Q: How does an antibody hold a site made of short strands and loops, where acidic and basic side chains lie among small nonpolar patches? The target is a bacterial multi-ubiquitin domain-containing protein, and the binder is an antibody Fv.

Target sequence: MNDHKITILINQTPYHFEQDTLSPQNFRDAVHAPGEYEVWQILKSPDPEGQLPKDDLQVTSEVLIKSGQHYRVVPPGTFGGTDGV

Starting binder: VH: DVQLQESGPGLVKPSQSLSLTCSVTGYLIYDGFFWNWIRQFPGNKLEWMGYIVQEIDINYNPSLKNRVSITRDTSKNQFFLKLNSVTAEDTARYYCTRLEDDKEYWGQGTLVTVSA VL: DIVMTQSQKFMSTSVGDRVSITCKASQNLHGSLAWYQQKPGQSPKLLIYSVSNRYTGVPDRFTGSGSGTDFTLTINNMKSEDLADYFCQQSLQTRMTFGAGTKLELK

A model of the two together, with the target as the first chain:
Amino acid sequence: MNDHKITILINQTPYHFEQDTLSPQNFRDAVHAPGEYEVWQILKSPDPEGQLPKDDLQVTSEVLIKSGQHYRVVPPGTFGGTDGV
Amino acid sequence: DVQLQESGPGLVKPSQSLSLTCSVTGYLIYDGFFWNWIRQFPGNKLEWMGYIVQEIDINYNPSLKNRVSITRDTSKNQFFLKLNSVTAEDTARYYCTRLEDDKEYWGQGTLVTVSA
Amino acid sequence: DIVMTQSQKFMSTSVGDRVSITCKASQNLHGSLAWYQQKPGQSPKLLIYSVSNRYTGVPDRFTGSGSGTDFTLTINNMKSEDLADYFCQQSLQTRMTFGAGTKLELK
Repeated sequence: MNDHKITILINQTPYHFEQDTLSPQNFRDAVHAPGEYEVWQILKSPDPEGQLPKDDLQVTSEVLIKSGQHYRVVPPGTFGGTDGV
Repeated sequence: DVQLQESGPGLVKPSQSLSLTCSVTGYLIYDGFFWNWIRQFPGNKLEWMGYIVQEIDINYNPSLKNRVSITRDTSKNQFFLKLNSVTAEDTARYYCTRLEDDKEYWGQGTLVTVSA
Repeated sequence: DIVMTQSQKFMSTSVGDRVSITCKASQNLHGSLAWYQQKPGQSPKLLIYSVSNRYTGVPDRFTGSGSGTDFTLTINNMKSEDLADYFCQQSLQTRMTFGAGTKLELK
């Protein structure tokens, strides 16, 4: 019974949390990533009508989460500075 | 343009199951994540029934007490609602939605009446 | 469960008025609050997300405000096409919940 969980996507996989605040380390731990991995919130949508002109945001301190958000946990430099182009 | 359209029988007898289809155009459901069913009762109360994220995470409103199942068929670009053991209290307008972050898409809704 | 309360079920108004609809949550939403408009025979339409952000295509006469547990949708310069039901909705938790709605009617 998962009626009190917040569900977010981390690296396109759903994760459930009972709390509404996560640290960058909480994200890394969820996907078993090394401590040097960066955490990013994905704000660009792949669908044509839902996309807003927002840049993805790096998560460097505790953040409030809500159900439906998308995050990536990636090696350093994937998004850094110039969006990892 | 993303469009969702509900379909299914408008009249269901008590104790039977109601089955609805959401057909999606303008977006592949394989690429989307949170596919929901929401219903609206006479008197306007809205109730979230559940979602499916791909086939790996399915979450239901516990108030529905295991009567609900949600599935999808990506080859038809459709997802489905089944509600078992219906009563008159299940009479409502049923909506399919795609719920993501700060974006939502709703179908037009389909009225399902449960009566003898 | 997070209970969403809209204390006014009906509100009488006139074209040109400023209308404020309130919503109270049973716990802090941390900004995860949306407003929907619904006209007869139509699906709910998203107006405001994250308390105060207007969804694409929503006129600027619709504004959202509030924080924590107390939220307000304001319609400036009420127009006849704004006569509808209005619902608040929390999107913090997976089991999303809605207020019971406030119906705007002409005086």

A: It has to cover the nonpolar surface while giving partners to the polar groups it strips of water. Every structure here, and every gain, loss or neutral effect, is a computational estimate rather than a measurement. Binder residues carry HC for heavy chain or LC for light chain, numbered sequentially along each; unlabelled residues are the target's. Each mutant is compared with the parent sequence, meaning the best design so far.

Q: HC N59, in CDR-H2, only grazes target N2, T7 and H16. Is HC N59D a gain, a loss or neutral for binding?

A: A predicted gain, and it enters the parent sequence. The aspartate makes no stable target contact, although LC Y55 now rests against Q51. The contacts leave this improvement unexplained.

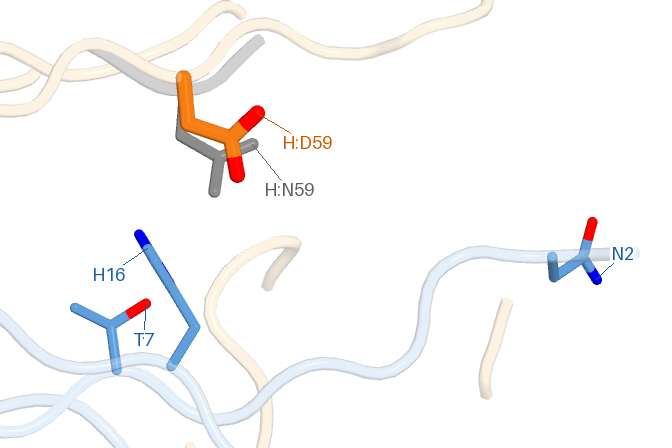
HC N59D, with the old side chain gray, the new one orange, and target N2, T7 and H16 blue. Here and below, any dashes link polar atoms that lie close in one sampled model; the text follows the consensus of the predictions, so the two can differ.

Q: HC F33, in CDR-H1, lies against target H70. Would HC F33A strengthen the grip?

A: No, the modelled grip weakens, so phenylalanine stays. Alanine loses H70, and neighbouring contacts rearrange, with HC V53 replacing HC I56 against P14. A methyl group is probably too short to reach the histidine.

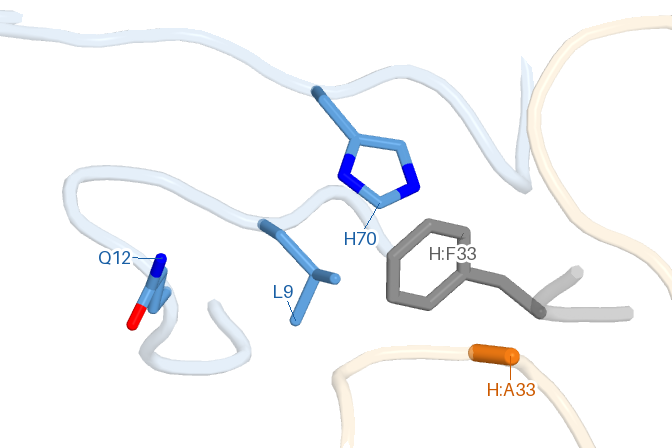
HC F33A beside target L9, Q12 and H70.

Q: LC T94, in CDR-L3, pairs its backbone with that of target K5 and hydrogen-bonds to T7 and S67. What affinity change is expected for LC T94N?

A: A large predicted decrease, and the substitution is dropped. No reliable binding arrangement emerges. The amide may be unable to reproduce the hydrogen bonds that threonine makes here.

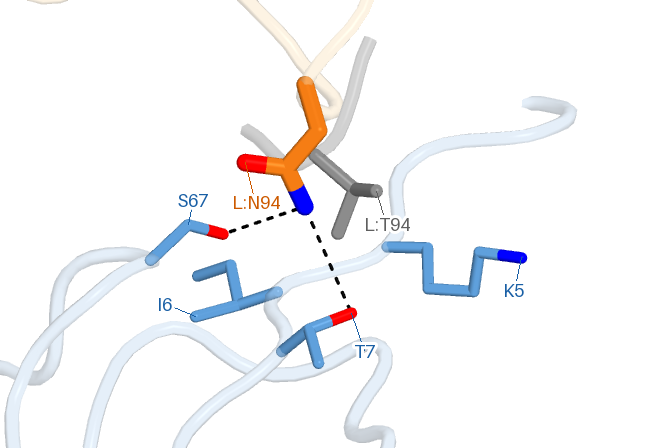
LC T94N with target K5, I6, T7 and S67.

Q: Its neighbour LC Q93 only brushes target K5, I6 and S67. Is LC Q93Y a gain or a loss?

A: Seemingly a gain in computed binding, and it is carried forward. Tyrosine lies against D3, H4 and I6, probably covering surface that glutamine leaves open. HC D59 also acquires a salt bridge to K5, which may contribute.

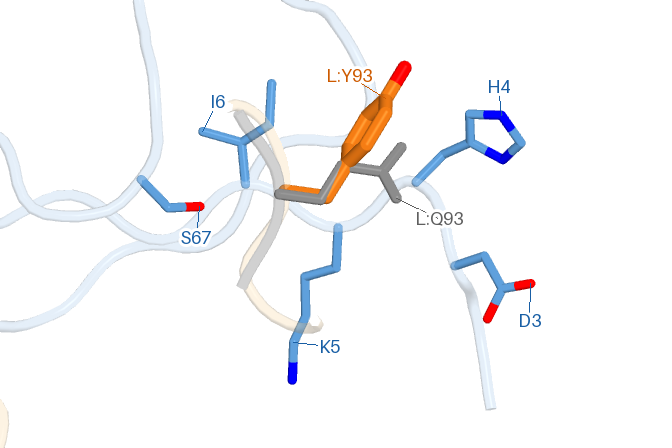
LC Q93Y among target D3, H4, K5, I6 and S67.

Q: In this parent sequence, LC T94 still hydrogen-bonds to target K5, T7 and S67. What is the net effect of LC T94D?

A: A net gain in predicted binding, so it joins the parent sequence. Aspartate keeps the backbone pairing with K5 and hydrogen bonds to T7 and S67, while adding a salt bridge to K5 and close contact with I6 and T7. HC Y51 also bonds to K5. The carboxylate plausibly serves both as a hydrogen-bond acceptor and as a countercharge to the lysine.

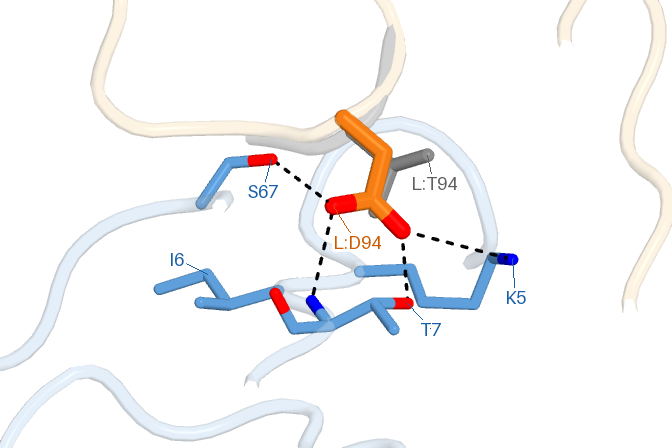
LC T94D with target K5, I6, T7 and S67.

Q: HC D31, in CDR-H1, has no lasting contact with the target. Does HC D31A count as gain, loss or neutral?

A: Neutral by prediction, and the parent sequence stands. Alanine makes no lasting contact either. The binder shifts, bringing HC F34 against L9 and HC D102 to the backbone of S45, but this side chain appears to matter little.

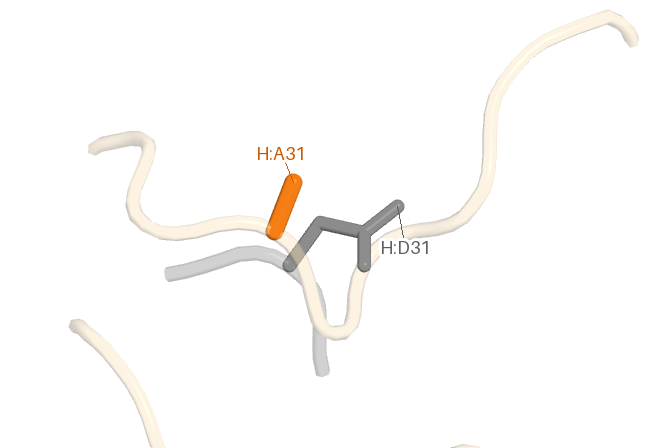
HC D31A, with no target residue near enough to draw.

Q: Returning to HC F33 and its contact with target H70, would HC F33W tighten the hold?

A: No, predicted binding stays roughly where it is, and phenylalanine is kept. Tryptophan retains H70 and also reaches P46. Taken with the alanine mutant, this suggests that an aromatic ring against H70 is useful, while extra ring area adds little.

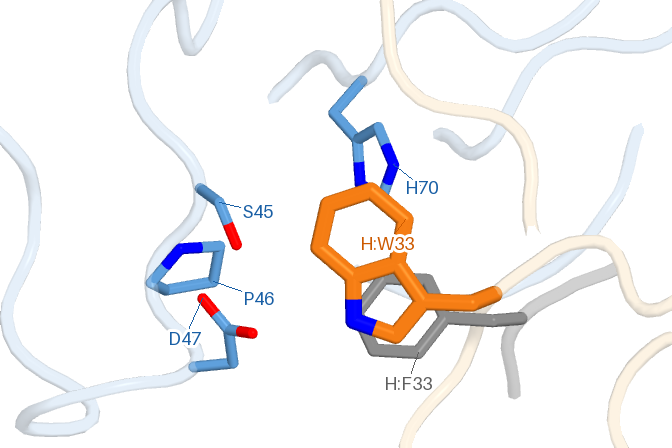
HC F33W beside target S45, P46, D47 and H70.

Q: LC S91, in CDR-L3, makes only glancing contact with target K66 and S67. How is affinity expected to change with LC S91D?

A: It is predicted to fall sharply, so serine remains. The complex cannot be modelled with confidence, despite the nearby lysine. HC D101 and HC D102 already pair with K66 in the parent sequence, so another carboxylate might be repelled, or might simply lack room.

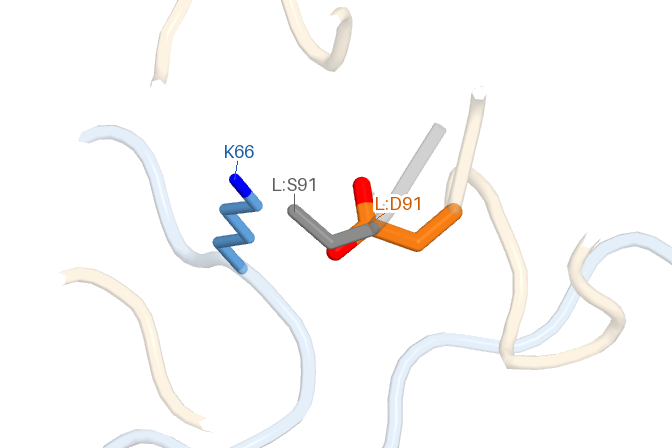
LC S91D near target K66.

Q: HC D59 now forms a salt bridge with target K5. Do you read HC D59S as a gain or a loss?

A: A loss, going by the prediction, and aspartate stays. Serine hardly reaches K5, and the hydrogen bond from HC Y51 to that lysine disappears too. Negative charge seems useful here, although the earlier gain over asparagine appears without the bridge.

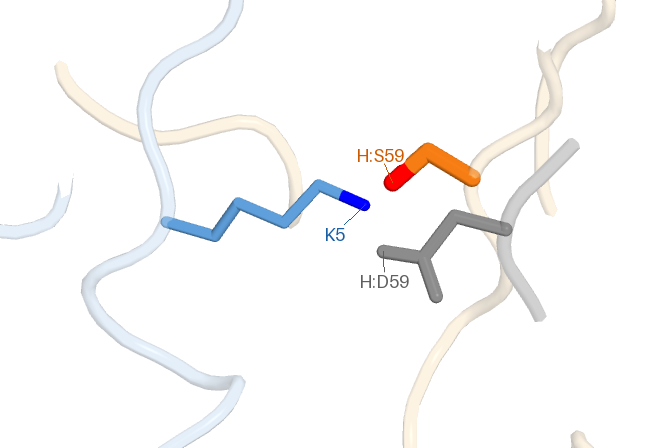
HC D59S near target K5.

Q: LC R95, in CDR-L3, touches target N2 and forms a salt bridge with D3. What is the net result of LC R95P?

A: A large net loss in predicted binding, and it is discarded. No dependable model of the complex results. Proline removes the positive charge and the backbone NH while restricting the loop next to LC D94; any of these could be responsible.

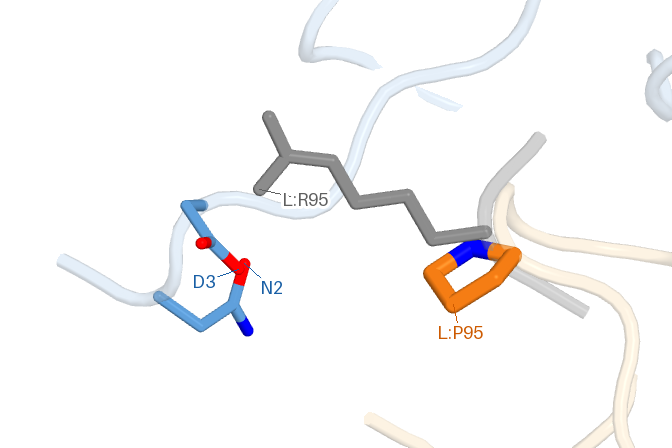
LC R95P beside target N2 and D3.

Q: LC Y93 sits against target H4 and I6. How would you label LC Y93R: gain, loss or neutral?

A: A computed loss, so tyrosine is retained. Arginine still touches H4 and I6, but LC Q27 loses its hydrogen bond to H4 and LC R95 its salt bridge to D3. A flexible, charged chain may support these neighbours less well than the tyrosine ring does.

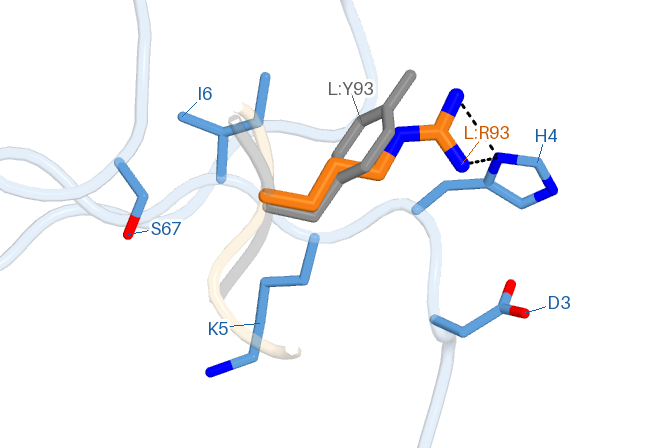
LC Y93R among target D3, H4, K5, I6 and S67.

Q: HC F34, in CDR-H1, rests on target T7 and G68. Would HC F34S improve the grip?

A: No, the predicted grip is far weaker, and the parent sequence is unchanged. The mutant has no convincing placement on the target. Glycine leaves backbone exposed for a flat ring to cover, and a small polar serine would likely leave a gap there.

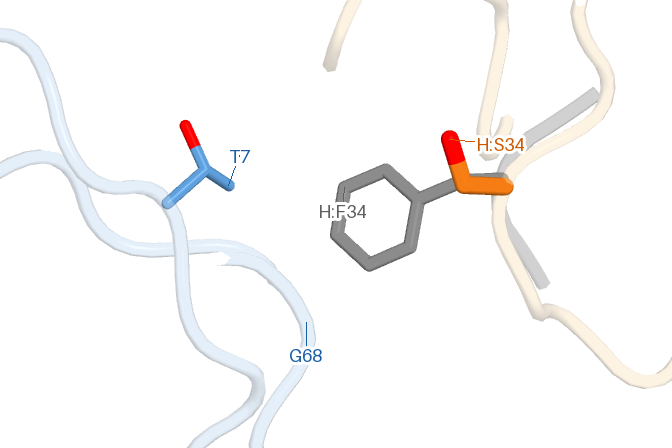
HC F34S laid onto the parent's pose, with target T7 and G68.

Q: LC R54, in CDR-L2, makes no persistent target contact. What is the expected affinity change for LC R54Q?

A: None to speak of in the prediction, so arginine stays. Glutamine does not engage the target either, which probably explains why removing the charge matters so little.

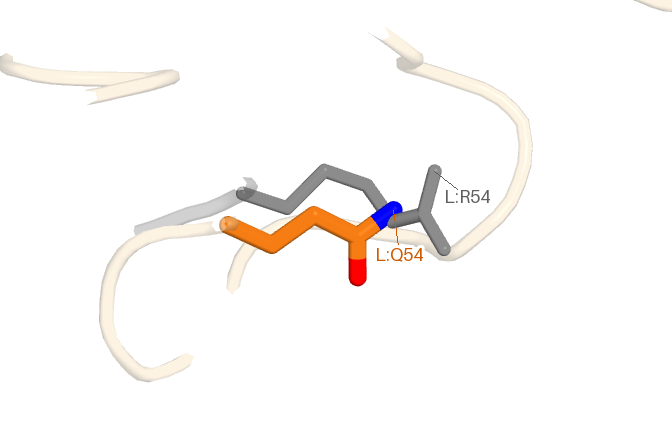
LC R54Q, with no target residue close enough to show.

Q: LC D94 has its salt bridge to target K5, contact with I6, and hydrogen bonds to T7 and S67. Is LC D94N a gain or a loss, in your view?

A: Seemingly a severe loss of modelled binding, and aspartate is kept. Once again, asparagine here gives no trustworthy complex. It is nearly the same shape as aspartate, but neutral, with an NH2 donor replacing an acceptor oxygen. Since neutral threonine is tolerated, mismatched hydrogen bonding probably matters alongside the lost charge.

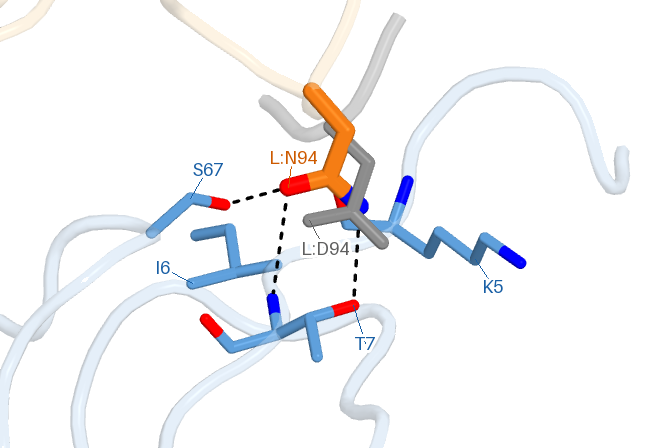
LC D94N with target K5, I6, T7 and S67.

Q: With LC Y93 covering target H4 and I6, what is the net effect of LC Y93W?

A: A net loss in computed binding, so tyrosine stays. Tryptophan touches D3, H4 and I6, but K5 loses both its salt bridge to LC D94 and its hydrogen bond to HC Y51, and LC Q27 releases H4. The bulkier ring may push these polar partners out of alignment.

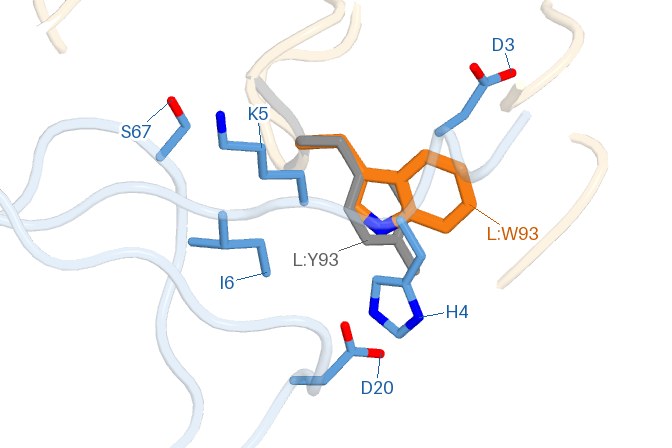
LC Y93W among target D3, H4, K5, I6, D20 and S67.

Q: Which design comes out best overall?

A: HC N59D + LC Q93Y + LC T94D. It is predicted to bind far better than the starting binder, and its interface is modelled with confidence.

Final binder: VH: DVQLQESGPGLVKPSQSLSLTCSVTGYLIYDGFFWNWIRQFPGNKLEWMGYIVQEIDIDYNPSLKNRVSITRDTSKNQFFLKLNSVTAEDTARYYCTRLEDDKEYWGQGTLVTVSA VL: DIVMTQSQKFMSTSVGDRVSITCKASQNLHGSLAWYQQKPGQSPKLLIYSVSNRYTGVPDRFTGSGSGTDFTLTINNMKSEDLADYFCQQSLYDRMTFGAGTKLELK

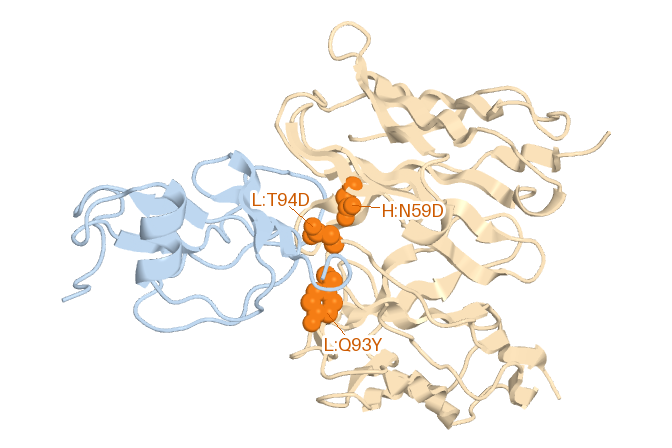
The whole final complex, with the target pale blue, the binder pale orange and the substituted side chains as orange spheres.

Q: What does this target want from a binder?

A: The predictions favor a CDR-L3 fitted closely to the target stretch from N2 to T7. That means aspartate at LC 94 to pair with K5 and hydrogen-bond to T7 and S67, tyrosine at LC 93 over H4 and I6, and arginine retained at LC 95 beside D3. On the heavy chain, they favor another aspartate near K5 at HC 59, phenylalanine at HC 34 over T7 and G68, and phenylalanine or tryptophan at HC 33 against H70.

They weigh most heavily against asparagine at LC 94, aspartate at LC 91, proline at LC 95 and serine at HC 34. Arginine or tryptophan at LC 93, alanine at HC 33 and serine at HC 59 also cost predicted binding, while the substitutions at HC 31 and LC 54, which lack stable contacts, change little. Added charge or bulk appears to pay only where it fits the hydrogen bonds and salt bridges around it.